The surface covered by this binder was the exposed edge and adjoining face of a β-sheet, together with a neighbouring arginine-rich helix. It belongs to PhnG of Rhizobium meliloti, a subunit of alpha-D-ribose 1-methylphosphonate 5-triphosphate synthase.

Target sequence: MMDAAKTSDDAGVAQRREGMRLLARATLGELSLAWDAIDDKPEVAPVRGPETGLVMVRGKIGGGGDPFNLGEATVSRATVRLSTGEVGHGQLLGTDKARARLAAIFDALFQSAAHRASVEALHEQVAARLDAEDRRKAEETAATRVDFFTMVRGED

Starting minibinder, 71 residues: DNEQTIEIALEFNGRDIMIEVVKDADGTSLEAYYLKDGDDEYLEVPLESLSEDDKLILEVLGEQIAEKFFN

Structure prediction before any mutation:
Amino acid sequence: MMDAAKTSDDAGVAQRREGMRLLARATLGELSLAWDAIDDKPEVAPVRGPETGLVMVRGKIGGGGDPFNLGEATVSRATVRLSTGEVGHGQLLGTDKARARLAAIFDALFQSAAHRASVEALHEQVAARLDAEDRRKAEETAATRVDFFTMVRGED
Amino acid sequence: DNEQTIEIALEFNGRDIMIEVVKDADGTSLEAYYLKDGDDEYLEVPLESLSEDDKLILEVLGEQIAEKFFN
């Protein structure tokens, strides 16, 4: 059973990380409706933020050479504690502090056995929307990529 | 091979930190660095040495930023 416990712990961390990734891409509407639907809400105390800040981004292509400025990104972050003890974190691109706070709340709720199923339902909803968007973009990109690839090969 | 690297400089837990995100054929990996006390050099911070929460925050944030700039 030691192997199963270690696997379960690793899987639990991976599931939380995926959940945090999805929450960062959830819309304010998705988060707000899900929050409104939570029965028996714990009290929520701020630990940090919500706040918005800038981060500097540099990059390089091809794995060599010195990095060059790519620009700045705006990030909103929040940390909350539920009255039941869980601490949750929200971090996402942009200035929407309300989304960052709600993302933190749902990260904390995910850690609560009482609310985990509701949070998993939200994760599935967001994942389904993102998968549909990615499929559409992949179809558009594949069409473009085929045209570009044909043109480049013709020039060779 | 098409390896892409970005460096993200931010303040984290009161310290200046740099997250390095590398995307290649095998996937995406992330490393963190922060200034050594009293020096101007960045030191690698093993992600496994951070709290689970701090590691998750940096991983999720780094991936989001990288996704914006890699695309």

In the starting model, the binder's first strand paired with the backbone of target M56, R58 and K60. The binder's helix lay across target V75, H89, Q91 and L93 on the sheet, and R16, R17 and M20 on the target helix. All structures were predicted, and changes in binding were judged by a computed score, without laboratory measurement. Each variant was compared with its parent, the best design up to that point, and its swaps were carried forward only where stated.

## Variant 1

I6L/A9I/I57T scored level with the parent. On the pairing strand, binder residue 6 exchanged its contact with target V57 for one with F68, while I9 kept the backbone hydrogen bond to target M56. In the binder helix, the smaller T57 held target Q91 but lost H89, at no evident net cost.

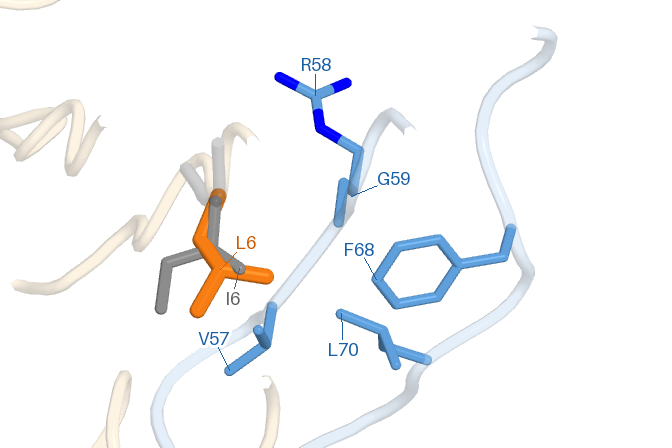
I6L near target V57, R58, F68 and L70, with the old side chain gray, the new one orange and target residues blue. In every panel, a dashed line is a polar contact in that particular model; the discussion ignores those that don't recur across predictions.

## Variant 2

Q4F/I6Y/I8D/E52A left predicted affinity about the same. The pose shifted, however, and backbone pairing with target R58 and K60 was lost. Binder F4 now lay against target T52, G53 and L54, Y6 hydrogen-bonded to target E72, and D8 paired with the backbone of target L54. These contacts may have compensated, so a similar score concealed a different arrangement.

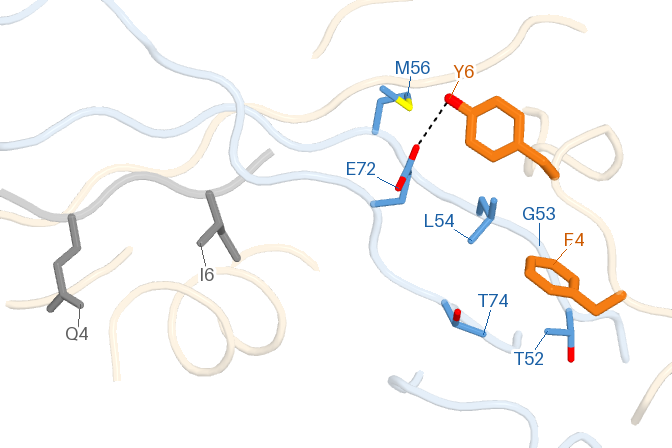
I6Y and Q4F beside target T52, G53, L54 and E72, with the old binder laid onto the new pose.

## Variant 3

E7Y/I57M/Q64Y was predicted to be harmless. Binder Y7 replaced a salt bridge to target R58 with packing, keeping the backbone bond. M57 still covered target H89 and Q91, while Y64 gave up a hydrogen bond to target Q91 and reached A24, R25 and L92. Broader aromatic contact plausibly offset the polar losses.

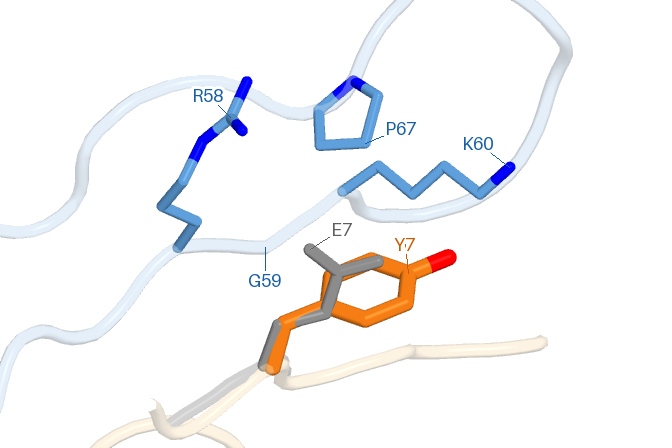
E7Y with target R58, G59, K60 and P67.

## Variant 4

L10W/E11Y/I57S ranked far lower than the parent. The bulky binder W10 extended from target V55 to R77 and Q91, and residue 11 lost its backbone hydrogen bond to target R77. Binder S57 hydrogen-bonded to target Q91 but lacked isoleucine's packing against H89 and Q91. Either a disturbed strand end or an underfilled helix contact could have contributed.

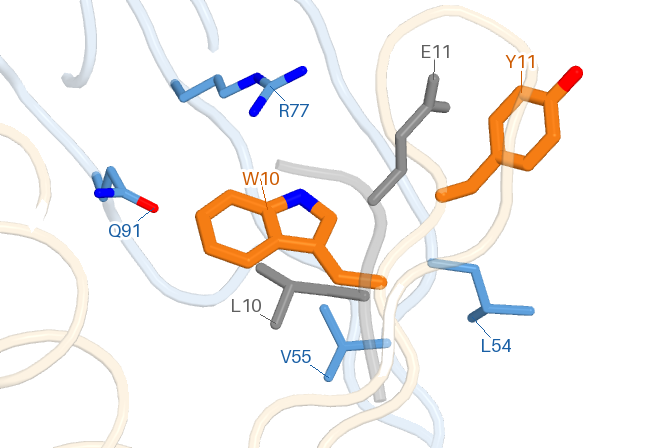
L10W and E11Y near target L54, V55, R77 and Q91.

## Variant 5

With Q4R/L61K/I65W, predicted affinity decreased. Binder W65 pressed against a hydrophobic patch, including target V55, V57 and V75, that isoleucine had only grazed, and R4 remained peripheral. Binder K61 lost leucine's contact with target V75. Placing a charge beside that nonpolar surface was a plausible cost, although it was not tested alone.

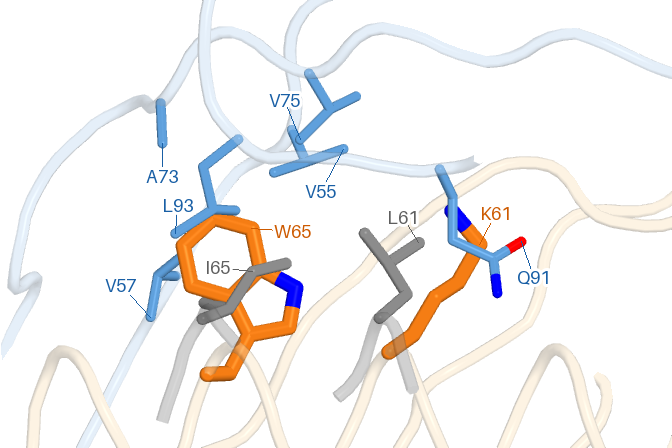
I65W and L61K among target V55, V57, A73, V75, Q91 and L93.

## Variant 6

D1S/T28E/I65V/E67D made no appreciable difference to the score. Binder positions 1 and 28 had no stable target contact, and residue 67 lost only a glancing one with target R25. Binder V65 settled against target V55, preserving the hydrophobic character of that site.

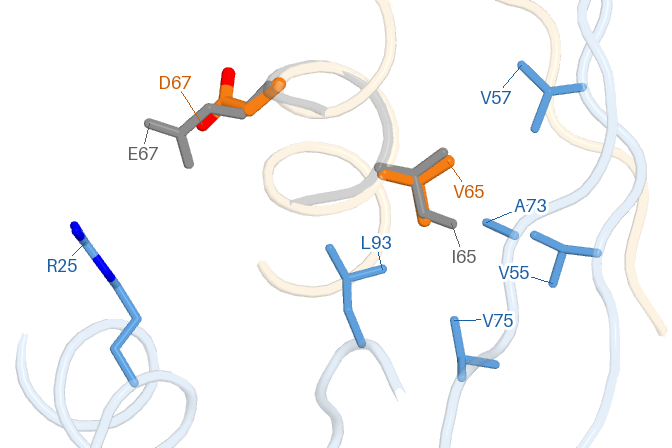
I65V and E67D with target R25, V55, V57 and L93.

## Variant 7

E7Q/I57T/E59Y ranked alongside the parent. Two salt bridges gave way to other interactions: binder Q7 hydrogen-bonded to target R58, and Y59 lay against target R17 while bonding to R21. Binder T57 again retained target Q91. Neutral polar groups thus appeared to be acceptable partners for these arginines.

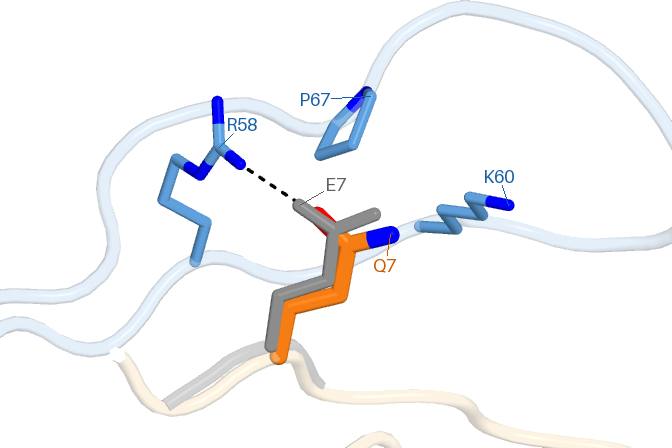
E7Q beside target R58, K60 and P67.

## Variant 8

I6L/L10M/E67D was neutral by the score. Binder L6 only brushed target V57, against which isoleucine had packed, and the flexible M10 preserved leucine's contact with target V55. Close packing at binder position 6 seemed dispensable.

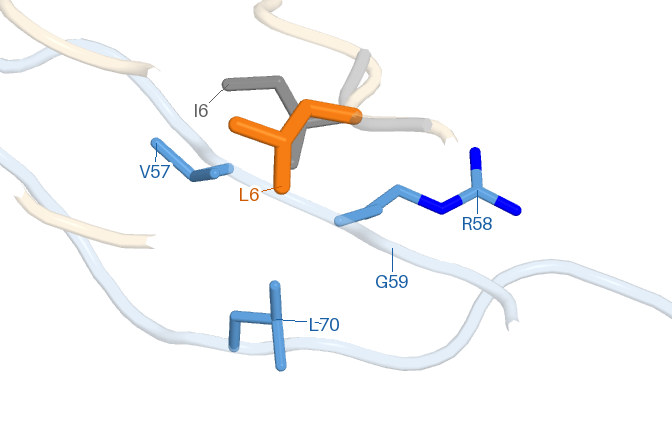
I6L near target V57, R58, G59 and L70.

## Variant 9

L56W/V60L/F69N scored below the parent. Binder W56 and L60 added contacts with target V13 and R21, respectively, but the small, polar N69 lost target V57. The binder strand also lost its backbone bond to target K60 and its salt bridge to R58. Extra bulk against the target helix apparently did not make up for these losses on the sheet.

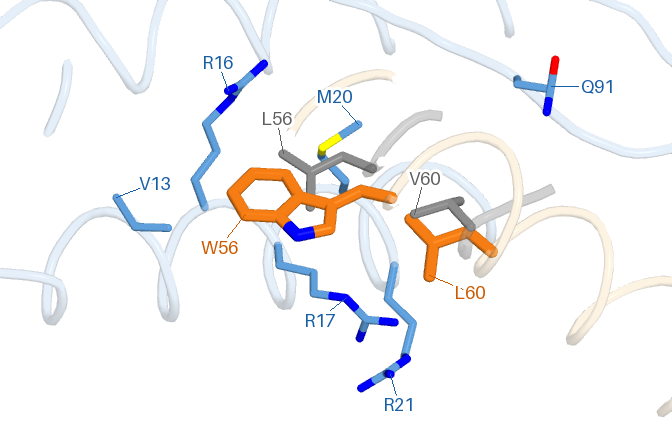
L56W and V60L against target V13, R16, R17, M20 and R21.

## Variant 10

With A9F/E52Q/E67D, predicted affinity increased, and this variant became the parent. Binder A9 had offered only a backbone bond to target M56, whereas F9 also covered the M56 and R58 side chains, both good partners for an aromatic ring. Binder Q52 kept its contact with target V13, and D67 had no stable partner. A9F was therefore the likeliest contributor, though it was not isolated.

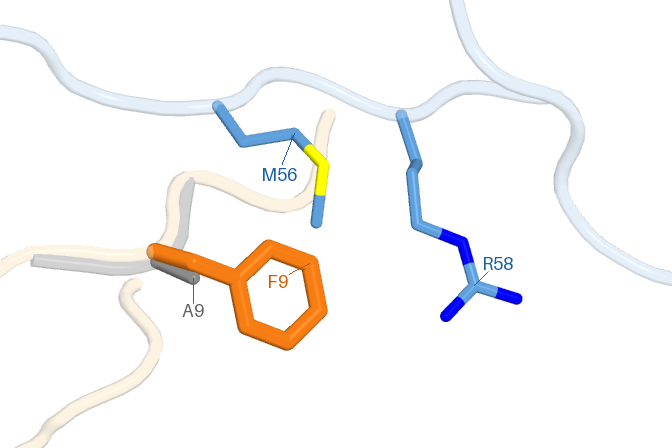
A9F beside target M56 and R58.

## Variant 11

I6L/A25D/E48S/I57T scored about the same as its parent. The binder loop residues D25 and S48 made no lasting contact with the target. As seen earlier, L6 loosened its hold on target V57, and T57 kept target Q91 while releasing H89.

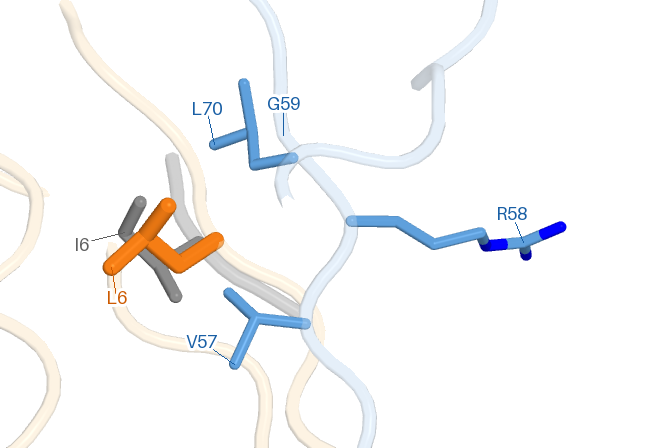
I6L with target V57, R58, G59 and L70.

## Variant 12

I6L/L61F/K68R was predicted to be harmful. Binder L6 and R68 preserved contacts with target V57 and L93, respectively. The larger F61 newly reached target V55, while binder I8 lost its own contact there. The ring may have competed with the pairing strand for space.

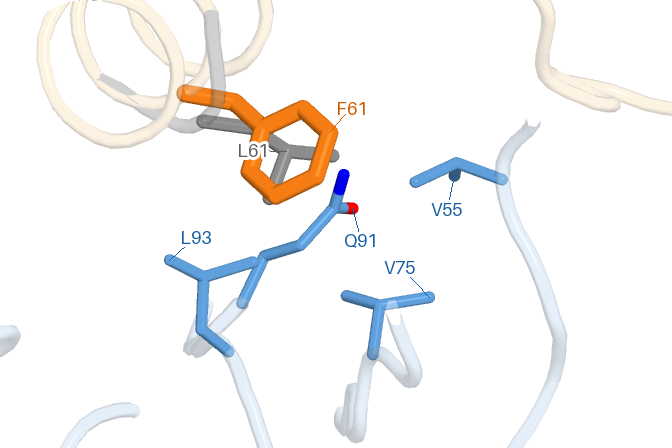
L61F among target V55, V75, Q91 and L93.

## Variant 13

F9A/L35P/I57A was markedly inferior by the score. The two binder alanines removed packing against target M56 and R58 at position 9, and against target H89 and Q91 at position 57. Binder P35 had no stable target contact, but proline lacks a backbone NH and may have disrupted the binder's third strand. These effects could not be separated.

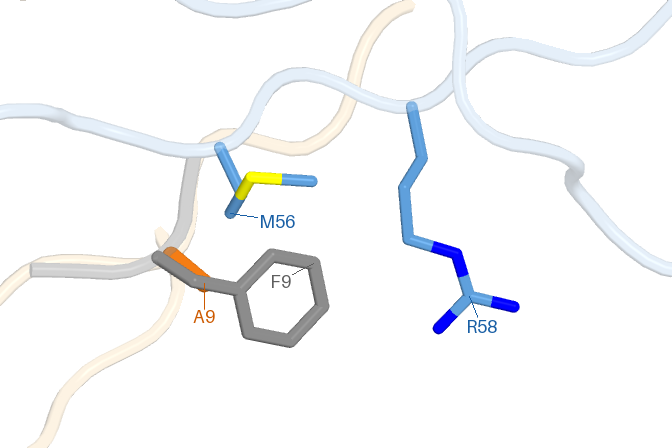
F9A beside target M56 and R58.

## Variant 14

L47I/E48M/I65V ranked slightly higher and was carried forward. Binder V65 rested on target V55, which isoleucine had only skimmed, while the loop residues I47 and M48 made no persistent target contact. Because I65V had also appeared in the neutral variant 6, the contacts did not clearly explain this small gain.

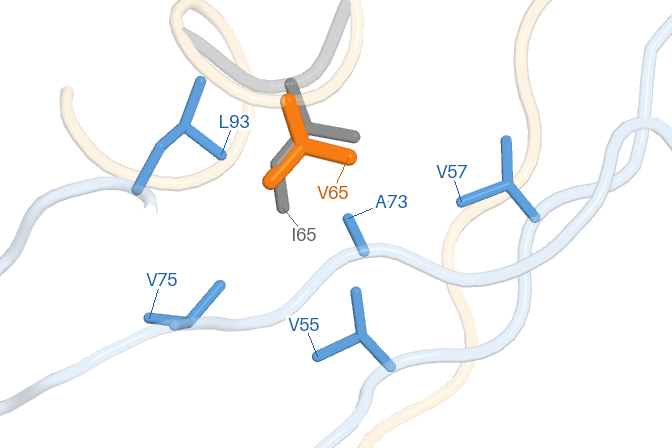
I65V near target V55, V57, A73, V75 and L93.

## Variant 15

F9L/L10Q/L61F decreased predicted affinity. Binder L9 still covered target M56 and R58, and Q10 kept target V55 while hydrogen-bonding to Q91. Binder F61 spread onto target V55, L92 and L93, and I8 again lost target V55. This echo of variant 12 suggested crowding by the ring.

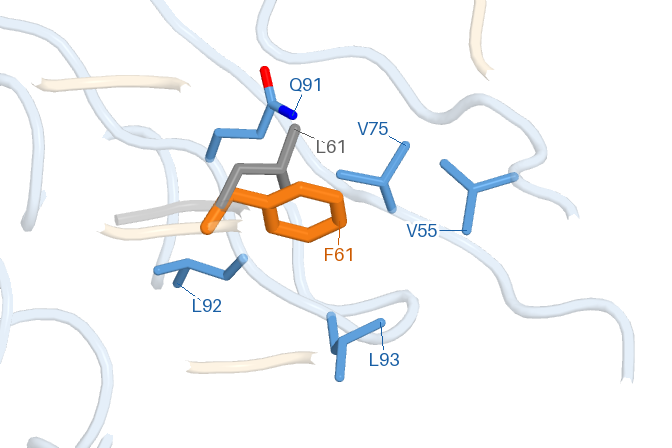
L61F with target V55, V75, Q91, L92 and L93.

## Variant 16

F9L/L10Q/D37I/F70L scored above the parent and replaced it. Binder L9 kept the backbone bond to target M56 and packing against R58. Q10 retained target V55 and added a hydrogen bond to R77 that a leucine side chain cannot make. Binder I37 had no stable target contact, and the new leucine at 70 only grazed target L70. The contrast with variant 15, which shared F9L/L10Q, further implicated L61F there, although D37I or F70L could also have helped here.

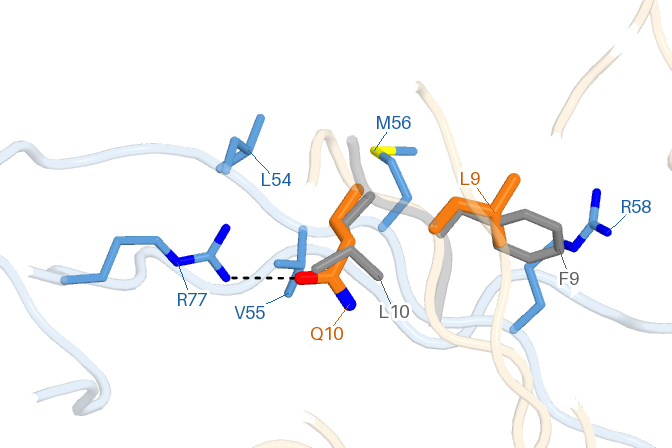
F9L and L10Q beside target V55, M56, R58 and R77.

## Variant 17

I6L/A32R/L56I/V65I scored far below the parent. Binder I56 kept target R16, R17 and M20 and added V13, I65 stayed on target V57, and L6 drew away from it. Binder T5 and E7 lost side-chain contacts with target K60. These changes explained the size of the drop poorly. Binder R32, away from the interface, or the β-branched I56 within a helix may have strained the fold.

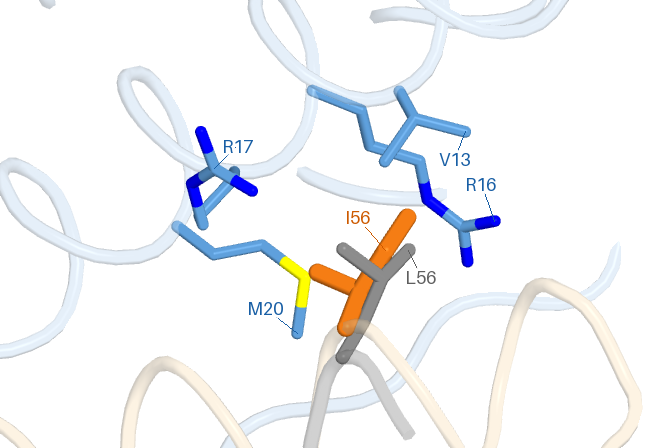
L56I against target V13, R16, R17 and M20.

## The resulting design

Variant 16 was the best overall, ranking far higher than the start with a confidently predicted interface. Relative to the starting binder, it carried A9L/L10Q/D37I/L47I/E48M/E52Q/I65V/E67D/F70L.

Final sequence: DNEQTIEILQEFNGRDIMIEVVKDADGTSLEAYYLKIGDDEYLEVPIMSLSQDDKLILEVLGEQVADKFLN

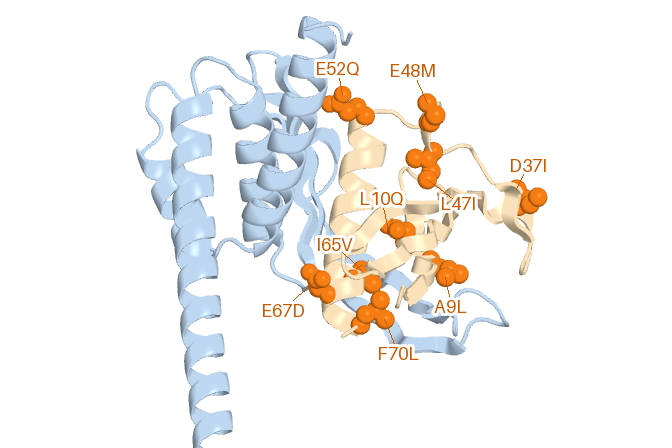
The final complex, with the target pale blue, the binder pale orange and side chains that differ from the start as orange spheres.

## What the predictions favored

The predictions favored a binder strand whose positions 5, 7 and 9 paired with the backbone of target K60, R58 and M56. The higher-ranking designs carried phenylalanine or leucine at 9 to cover target R58, with I8 against target V55 and leucine or glutamine at 10. Binder E7 formed salt bridges to target R58 and K60 in the final model, although neutral replacements had been tolerated earlier.

On the binder helix, the favored pattern was moderately sized hydrophobic residues bordered by polar ones. L56 and V60 met target M20, I57 met target H89, L61 met target V75 and Q91, and V65 and F69 met target V57. At the border, binder D53 and E59 paired with target R16 and R17, and Q64 bonded to the target backbone. Threonine and methionine were tolerated at binder position 57.

Since swaps always came in groups, the features to avoid remained inferences. In the binder, they were lysine or phenylalanine at 61, alanine or serine at 57, large aromatics at 10 and 11, a small polar residue at 69, tryptophan or isoleucine at 56, and swaps such as L35P or A32R that could unsettle its own sheet.